The binder in this tutorial covers a surface made of both helix and strand on an ABM domain-containing protein from Porphyromonadaceae. The helical part offers mostly nonpolar side chains, while the neighbouring strand offers polar side chains and backbone groups that can form hydrogen bonds. All structures and binding outcomes here are computer predictions, and none has been measured.

The target's sequence is: MIRINVALRVKLENKEKLIEVLRELAVKSRQENGCIGYDIFSNMMEPDRLEIIETWANADVLETHRNTEHFIRLVPQMIALSEEKTTDKFTYEVI

The starting design, a 65-residue minibinder, is: QLPYLNAEEPATPAEERVVDRMSESELMAEHRRLERELAAAGGGARARRIAARRGYVVYRLMRLN

Backbone model:
């Protein structure tokens, strides 16, 4: 399984718009085959920080995700609305 | 792959090599810089060249997701 954490910083004036983009991205991504989880979090201690926490079954489904219409349309909007973006990717063995 | 087709022209191979060495934080800073330059350019050939580089920067950022 692959875990992806995307940490975003946003100007507060753009936060509602970014959340709208992320909401659609999450709803459509959860419908994909091999999407185990796709959740959006607002940081309770830092109101200008959001985090996407994703879990994908394997690298093949993650590559398919990057080729979806919603990814190609919405991820550029997420990038444009964000001041900072940090991505961490983890793989771990299945027991 | 992920096609990025909004720019009228592609980034040059030399630009791609420069951008390919950037970290995620450098790509985000470059994206913001290019957005400001594009807004200031007003159109034309310069704007098309700026948009081409920005398109490749966005492509690289998308691949990190």
């Amino acid at each position: 399984m692959i875990r992806i954490n995307v940490a975003l910083r946003v100007k507060l004036e753009n936060k509602e718009k970014l959340i709208e983009v992320l909401r659609e991205l999450a709803v459509k991504s959860r419908q994909e085959n091999g999407c185990i989880g796709y959740d959006i979090f607002s940081n309770m201690m830092e109101p200008d920080r959001l985090e996407i926490i994703e879990t994908w079954a394997n690298a093949d489904v993650l590559e398919t995700h990057r080729n979806t219409e919603h990814f190609i349309r919405l991820v550029p909007q997420m990038i444009a609305l964000s001041e900072e973006k940090t991505t961490d990717k983890f793989t771990y063995e299945v027991i | 792959q992920l096609p990025y087709l909004n720019a009228e022209e592609p980034a040059t191979p030399a630009e791609e090599r420069v951008v390919d060495r950037m970290s995620e934080s450098e790509l985000m800073a470059e994206h913001r810089r290019l957005e400001r330059e594009l807004a200031a350019a007003g159109g034309g050939a310069r704007a098309r060249r700026i948009a081409a580089r920005r398109g490749y920067v966005v492509y690289r950022l998308m691949r990190l997701n």

The binder meets the target with its opening loop, its second and third helices, and its final residue. Each candidate carries one mutation and is compared with the incumbent, the best design so far.

Could you check whether R63Q gives the target a stronger partner than the starting design? No, it is predicted to be a weaker one. The binder's Arg63, on the third helix, forms a salt bridge with the target's Glu63, although it also lies near the target's positively charged Arg66. Neutral glutamine gives up the bridge and only grazes the target's Arg66 and Lys89. The attraction seems to be worth more than the nearby repulsion costs, and arginine stays.

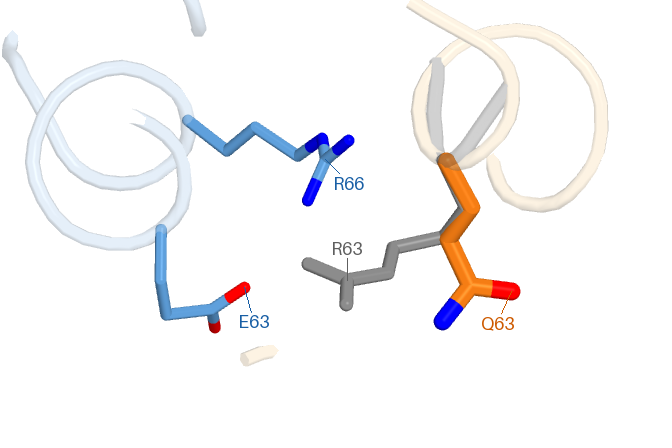
R63Q beside the target's Glu63 and Arg66, with the old side chain in gray, the new one in orange and target residues in blue. Throughout, dashed lines are the polar contacts of just the one model drawn; the text goes by what most predictions agree on, which may be fewer bonds.

Does the H31F variant bind more tightly or more loosely than the incumbent? More tightly, by prediction. On the binder's second helix, His31 rests against the target's Ile79 and Ala80, whereas phenylalanine settles on Ala80 alone. The binder's Tyr4 also gains contact with the target's Pro76 and Ala80, and the binder's Arg32 moves its hydrogen bond from the backbone of the target's Glu83 to that of Ala80. A wholly nonpolar ring probably suits this greasy patch better and may help the opening loop lie against it. This candidate becomes the incumbent.

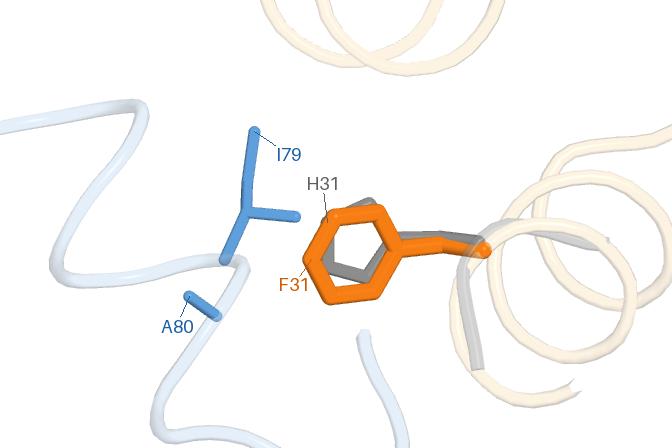
H31F with the target's Ile79 and Ala80.

Tell me if E35D compromises binding. Yes, predicted binding is compromised. Neither glutamate nor the shorter aspartate at this position on the binder's second helix keeps a steady hold on the target, so the contacts offer no explanation. Aspartate is generally less comfortable in a helix, which may matter here. Glu35 stays.

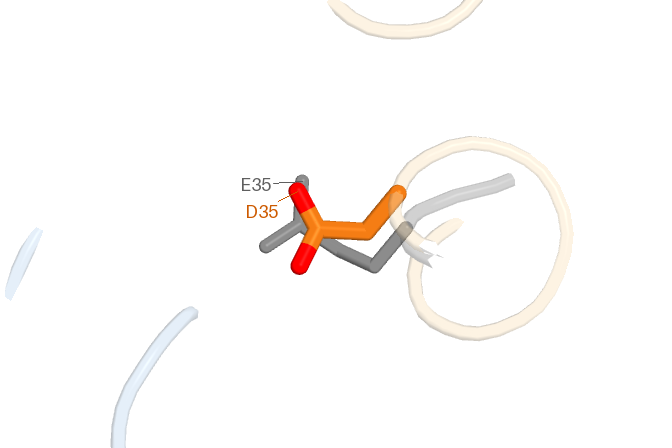
E35D, with no target residue near enough to be drawn.

What does F31M do to affinity for the target? It reduces the predicted affinity. Methionine leans on the target's Ile79 instead of Ala80, and the binder's opening loop loses ground: Tyr4 leaves the target's Ala80, and Leu5 leaves the target's Pro76. Methionine is nonpolar but flexible, and may give the loop less support than a rigid ring does.

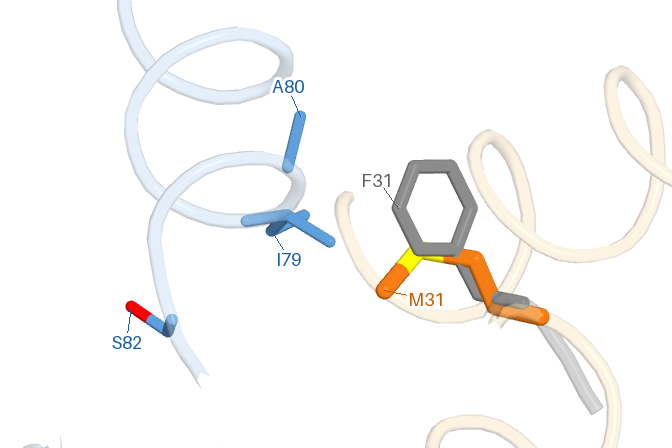
F31M with the target's Ile79, Ala80 and Ser82.

Does F31L leave binding unchanged? No, computed binding goes down. Leucine loses the target's Ala80 and merely brushes Ile79. The binder's Leu2 comes off the target's Ile72, and its Tyr4 comes off Pro76 and Ala80. Taken with histidine and methionine, this suggests that position 31 benefits from a side chain that is both aromatic and nonpolar. Phe31 is kept.

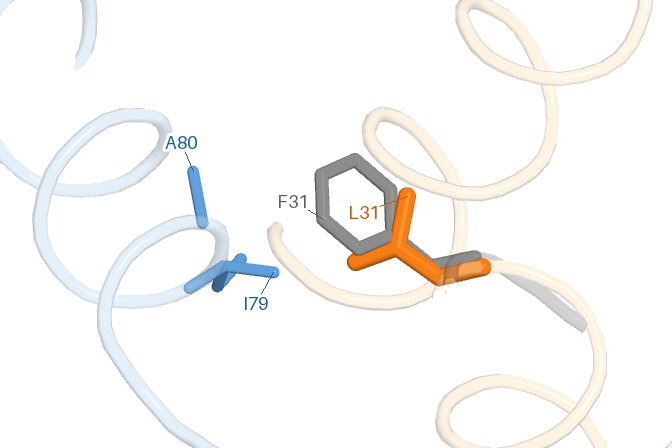
F31L with the target's Ile79 and Ala80.

Is M62F an upgrade? No, it is predicted to be a large downgrade. In the incumbent, Met62 on the third helix nestles against the target's Phe71, Val75 and Pro76. Phenylalanine touches all of these and Ile72 as well, but the binder's Leu5 and Val58 both lose the target's Pro76. The stiff ring may prop the surfaces apart where methionine can bend to fit. Met62 stays.

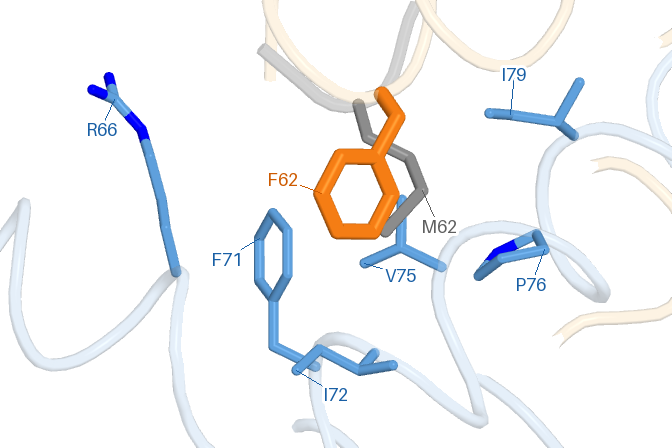
M62F among the target's Arg66, Phe71, Ile72, Val75, Pro76 and Ile79.

Does E24T give the target a stronger partner than the incumbent? No, a far weaker one in the prediction. The binder's Glu24, on the second helix, lies along the target's strand at Lys85, Thr86 and Thr87. It forms a salt bridge with Lys85 and hydrogen bonds to both the side chain and backbone of Thr87. Threonine still touches Lys85 and Thr86 but makes none of these polar links, presumably because it is short and uncharged. Elsewhere, the binder's Phe31 gains the target's Ile79 while its Leu5 loses Pro76.

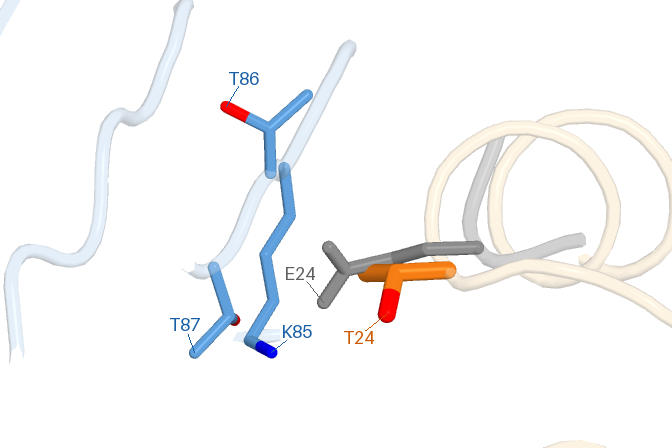
E24T with the target's Lys85, Thr86 and Thr87.

Would you expect L61F to bind more tightly or more loosely than the incumbent? It is predicted to bind much more loosely. Leu61, on the binder's third helix, sits against the target's Ile79 and hydrogen bonds through its backbone to the target's Lys85. Phenylalanine touches both residues but loses that bond, and the binder's Met28 pulls away from the target's Ser82 and Lys85. The ring is probably too bulky for this junction of helix and strand, so Leu61 remains.

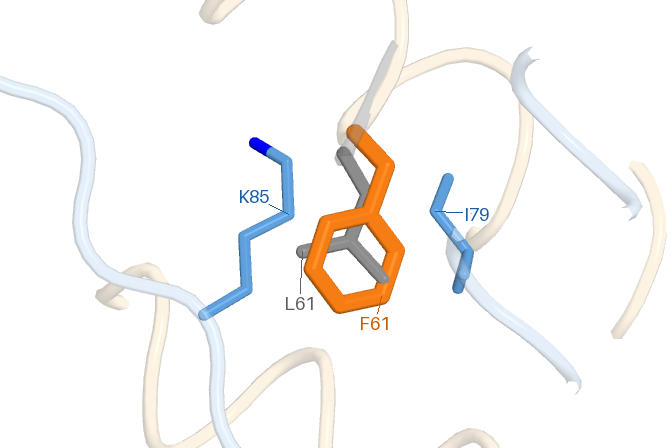
L61F with the target's Ile79 and Lys85.

Tell me whether E24P compromises binding. Yes, predicted binding suffers badly. Proline keeps no steady contact with the target, so the salt bridge and hydrogen bonds to the strand all disappear. The binder's Phe31 picks up the target's Ile79, but its Tyr4 loses Pro76 and Ala80 and its Leu5 loses Pro76. Proline may also disturb the helix, though threonine's result suggests that losing glutamate's polar links is damaging enough.

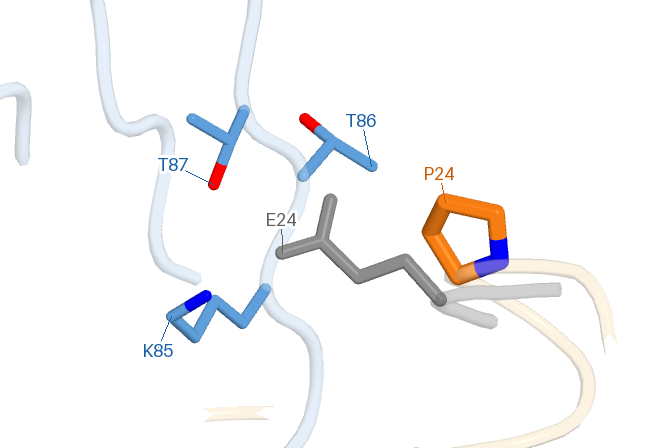
E24P with the target's Lys85, Thr86 and Thr87.

A basic question: what does Y59L do to affinity? It raises the predicted affinity. Neither tyrosine nor leucine at this position on the binder's third helix is in steady contact with the target, so the interface does not explain the gain. Leucine favors helices and might steady the segment that carries Val58, Leu61 and Met62, but that is a guess. This candidate, carrying H31F and Y59L, becomes the incumbent.

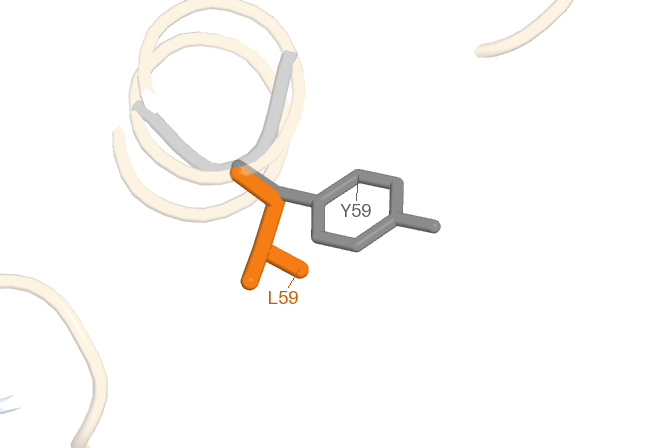
Y59L, with no target residue within drawing range.

Does P3E leave binding unchanged? No, modelled binding drops sharply. Pro3 lies in the binder's opening loop, and neither it nor glutamate has a lasting contact with the target. The cause is therefore unclear, although proline's rigidity may help position the neighbouring Leu2 and Tyr4, which do touch the target. Pro3 stays.

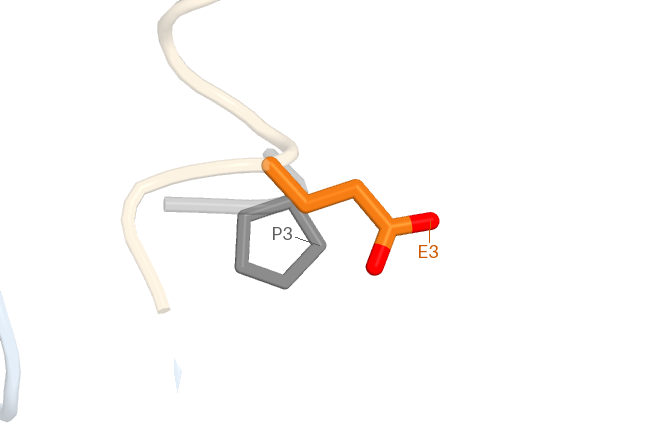
P3E, with no target residue close enough to show.

Is V58L an upgrade? No, the prediction makes it a downgrade. Val58, on the binder's third helix, rests on the target's Pro76. Leucine keeps that contact and reaches the target's Ile79, which the binder's Phe31 now touches too. The added contacts do not account for the decline, though the longer side chain may crowd a spot that valine already fills. Val58 is retained.

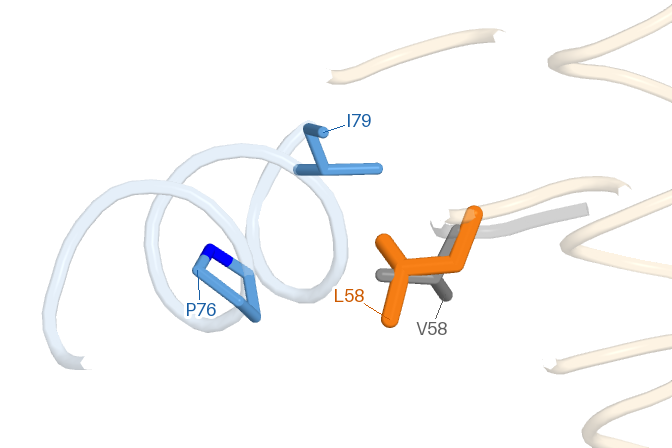
V58L with the target's Pro76 and Ile79.

Could you check whether L64F gives the target a stronger partner? No, the two are predicted to be about equivalent. Leu64, at the end of the binder's third helix, hydrogen bonds to the target's Lys89 through its backbone, and phenylalanine does the same. The binder's Asn65 loses its backbone hydrogen bond to the target's Arg66, at little apparent cost. This position seems to have room for a larger nonpolar group, but with no gain the incumbent stands.

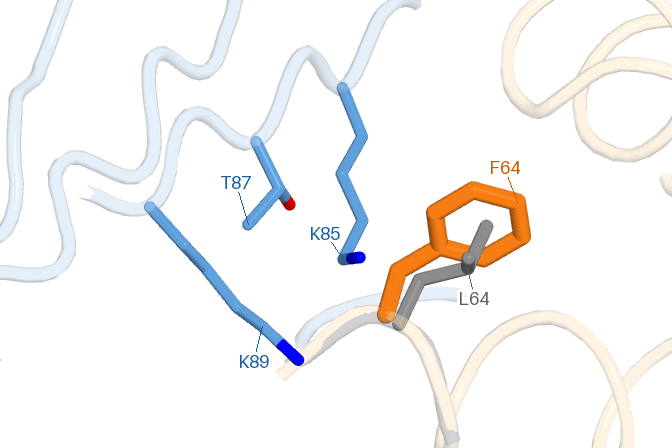
L64F with the target's Lys85, Thr87 and Lys89.

Does the R63I variant hold the target more tightly or more loosely than the incumbent? More loosely, as computed. Like glutamine, isoleucine gives up the salt bridge to the target's Glu63 and only skims Arg66 and Lys89. A polar and a nonpolar replacement both fall short, which points to arginine's positive charge and reach as the useful features.

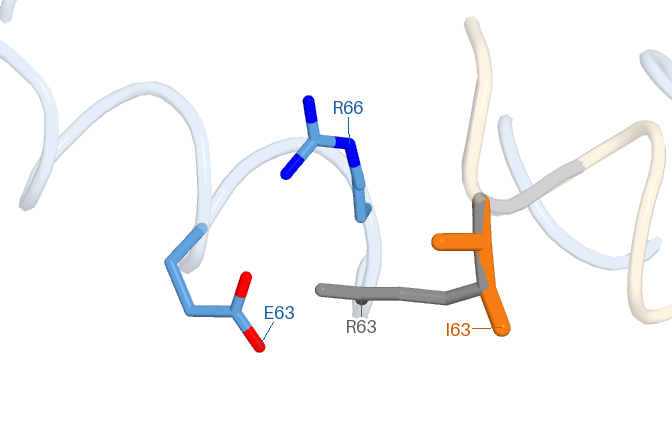
R63I with the target's Glu63 and Arg66.

Tell me if E24A compromises binding. Yes, predicted binding is severely compromised. Alanine makes only glancing contact with the target's Lys85, with no salt bridge and no hydrogen bonds to Thr87. Because alanine sits well in helices, the likeliest explanation is the loss it shares with threonine and proline: the long acidic side chain that grips the strand. Glu24 stays.

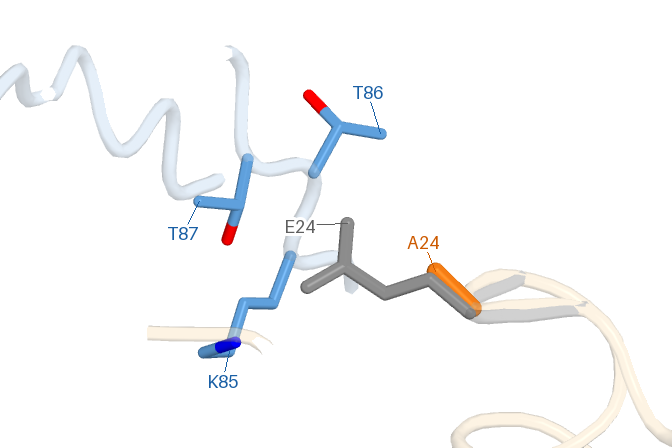
E24A with the target's Lys85, Thr86 and Thr87.

What does L64D do to affinity? It lowers the predicted affinity. The backbone hydrogen bond to the target's Lys89 disappears, and aspartate only brushes Lys85, Thr87 and Lys89, forming no salt bridge with either lysine. Since leucine and phenylalanine both preserve the bond, a sizeable nonpolar side chain may help keep this end of the helix in place. Leu64 stays.

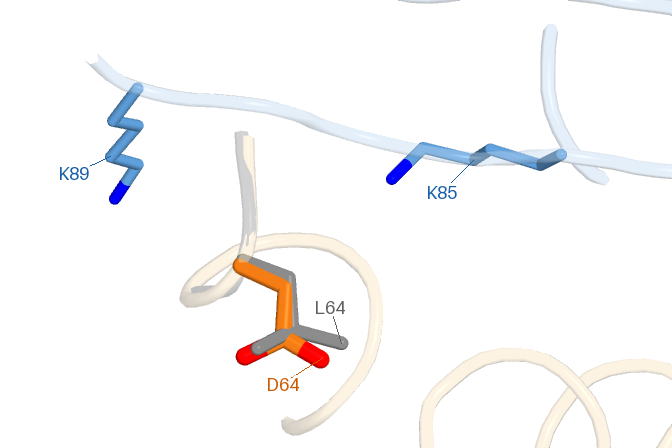
L64D with the target's Lys85 and Lys89.

The best design overall carries H31F and Y59L. It is predicted to bind far better than the starting design, and its interface is modelled with confidence.

Its sequence is: QLPYLNAEEPATPAEERVVDRMSESELMAEFRRLERELAAAGGGARARRIAARRGYVVLRLMRLN

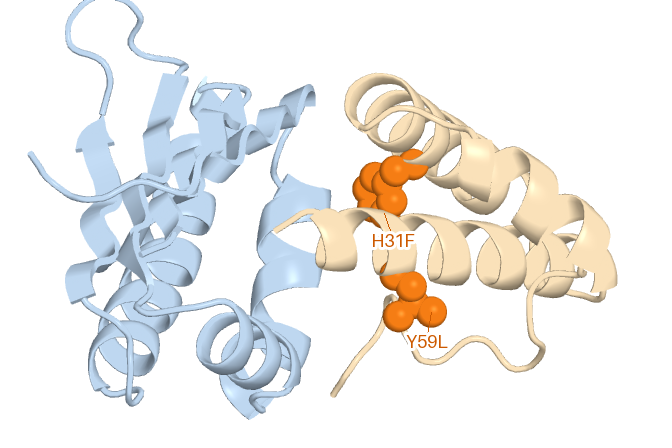
The final complex, with the target in pale blue, the binder in pale orange and the side chains that differ from the start as orange spheres.

For this target, the predictions favor a binder that pairs polar anchors with closely fitted nonpolar side chains. The anchors are glutamate at binder position 24, gripping the target's Lys85 and Thr87, and arginine at 63, pairing with the target's Glu63. The target's helical patch from Phe71 to Ala80 is best served by phenylalanine at binder position 31, valine at 58, leucine at 61 and methionine at 62, with the binder's Leu2, Tyr4 and Leu5 lying alongside. Position 64 accepts leucine or phenylalanine. Away from direct contact, the predictions prefer proline at 3, glutamate at 35 and leucine at 59, for reasons that remain uncertain. They argue against removing either anchor's charge, replacing the ring at 31 with an aliphatic chain, putting aspartate at 64, or enlarging 58, 61 or 62, where touching more of the target comes with weaker predicted binding.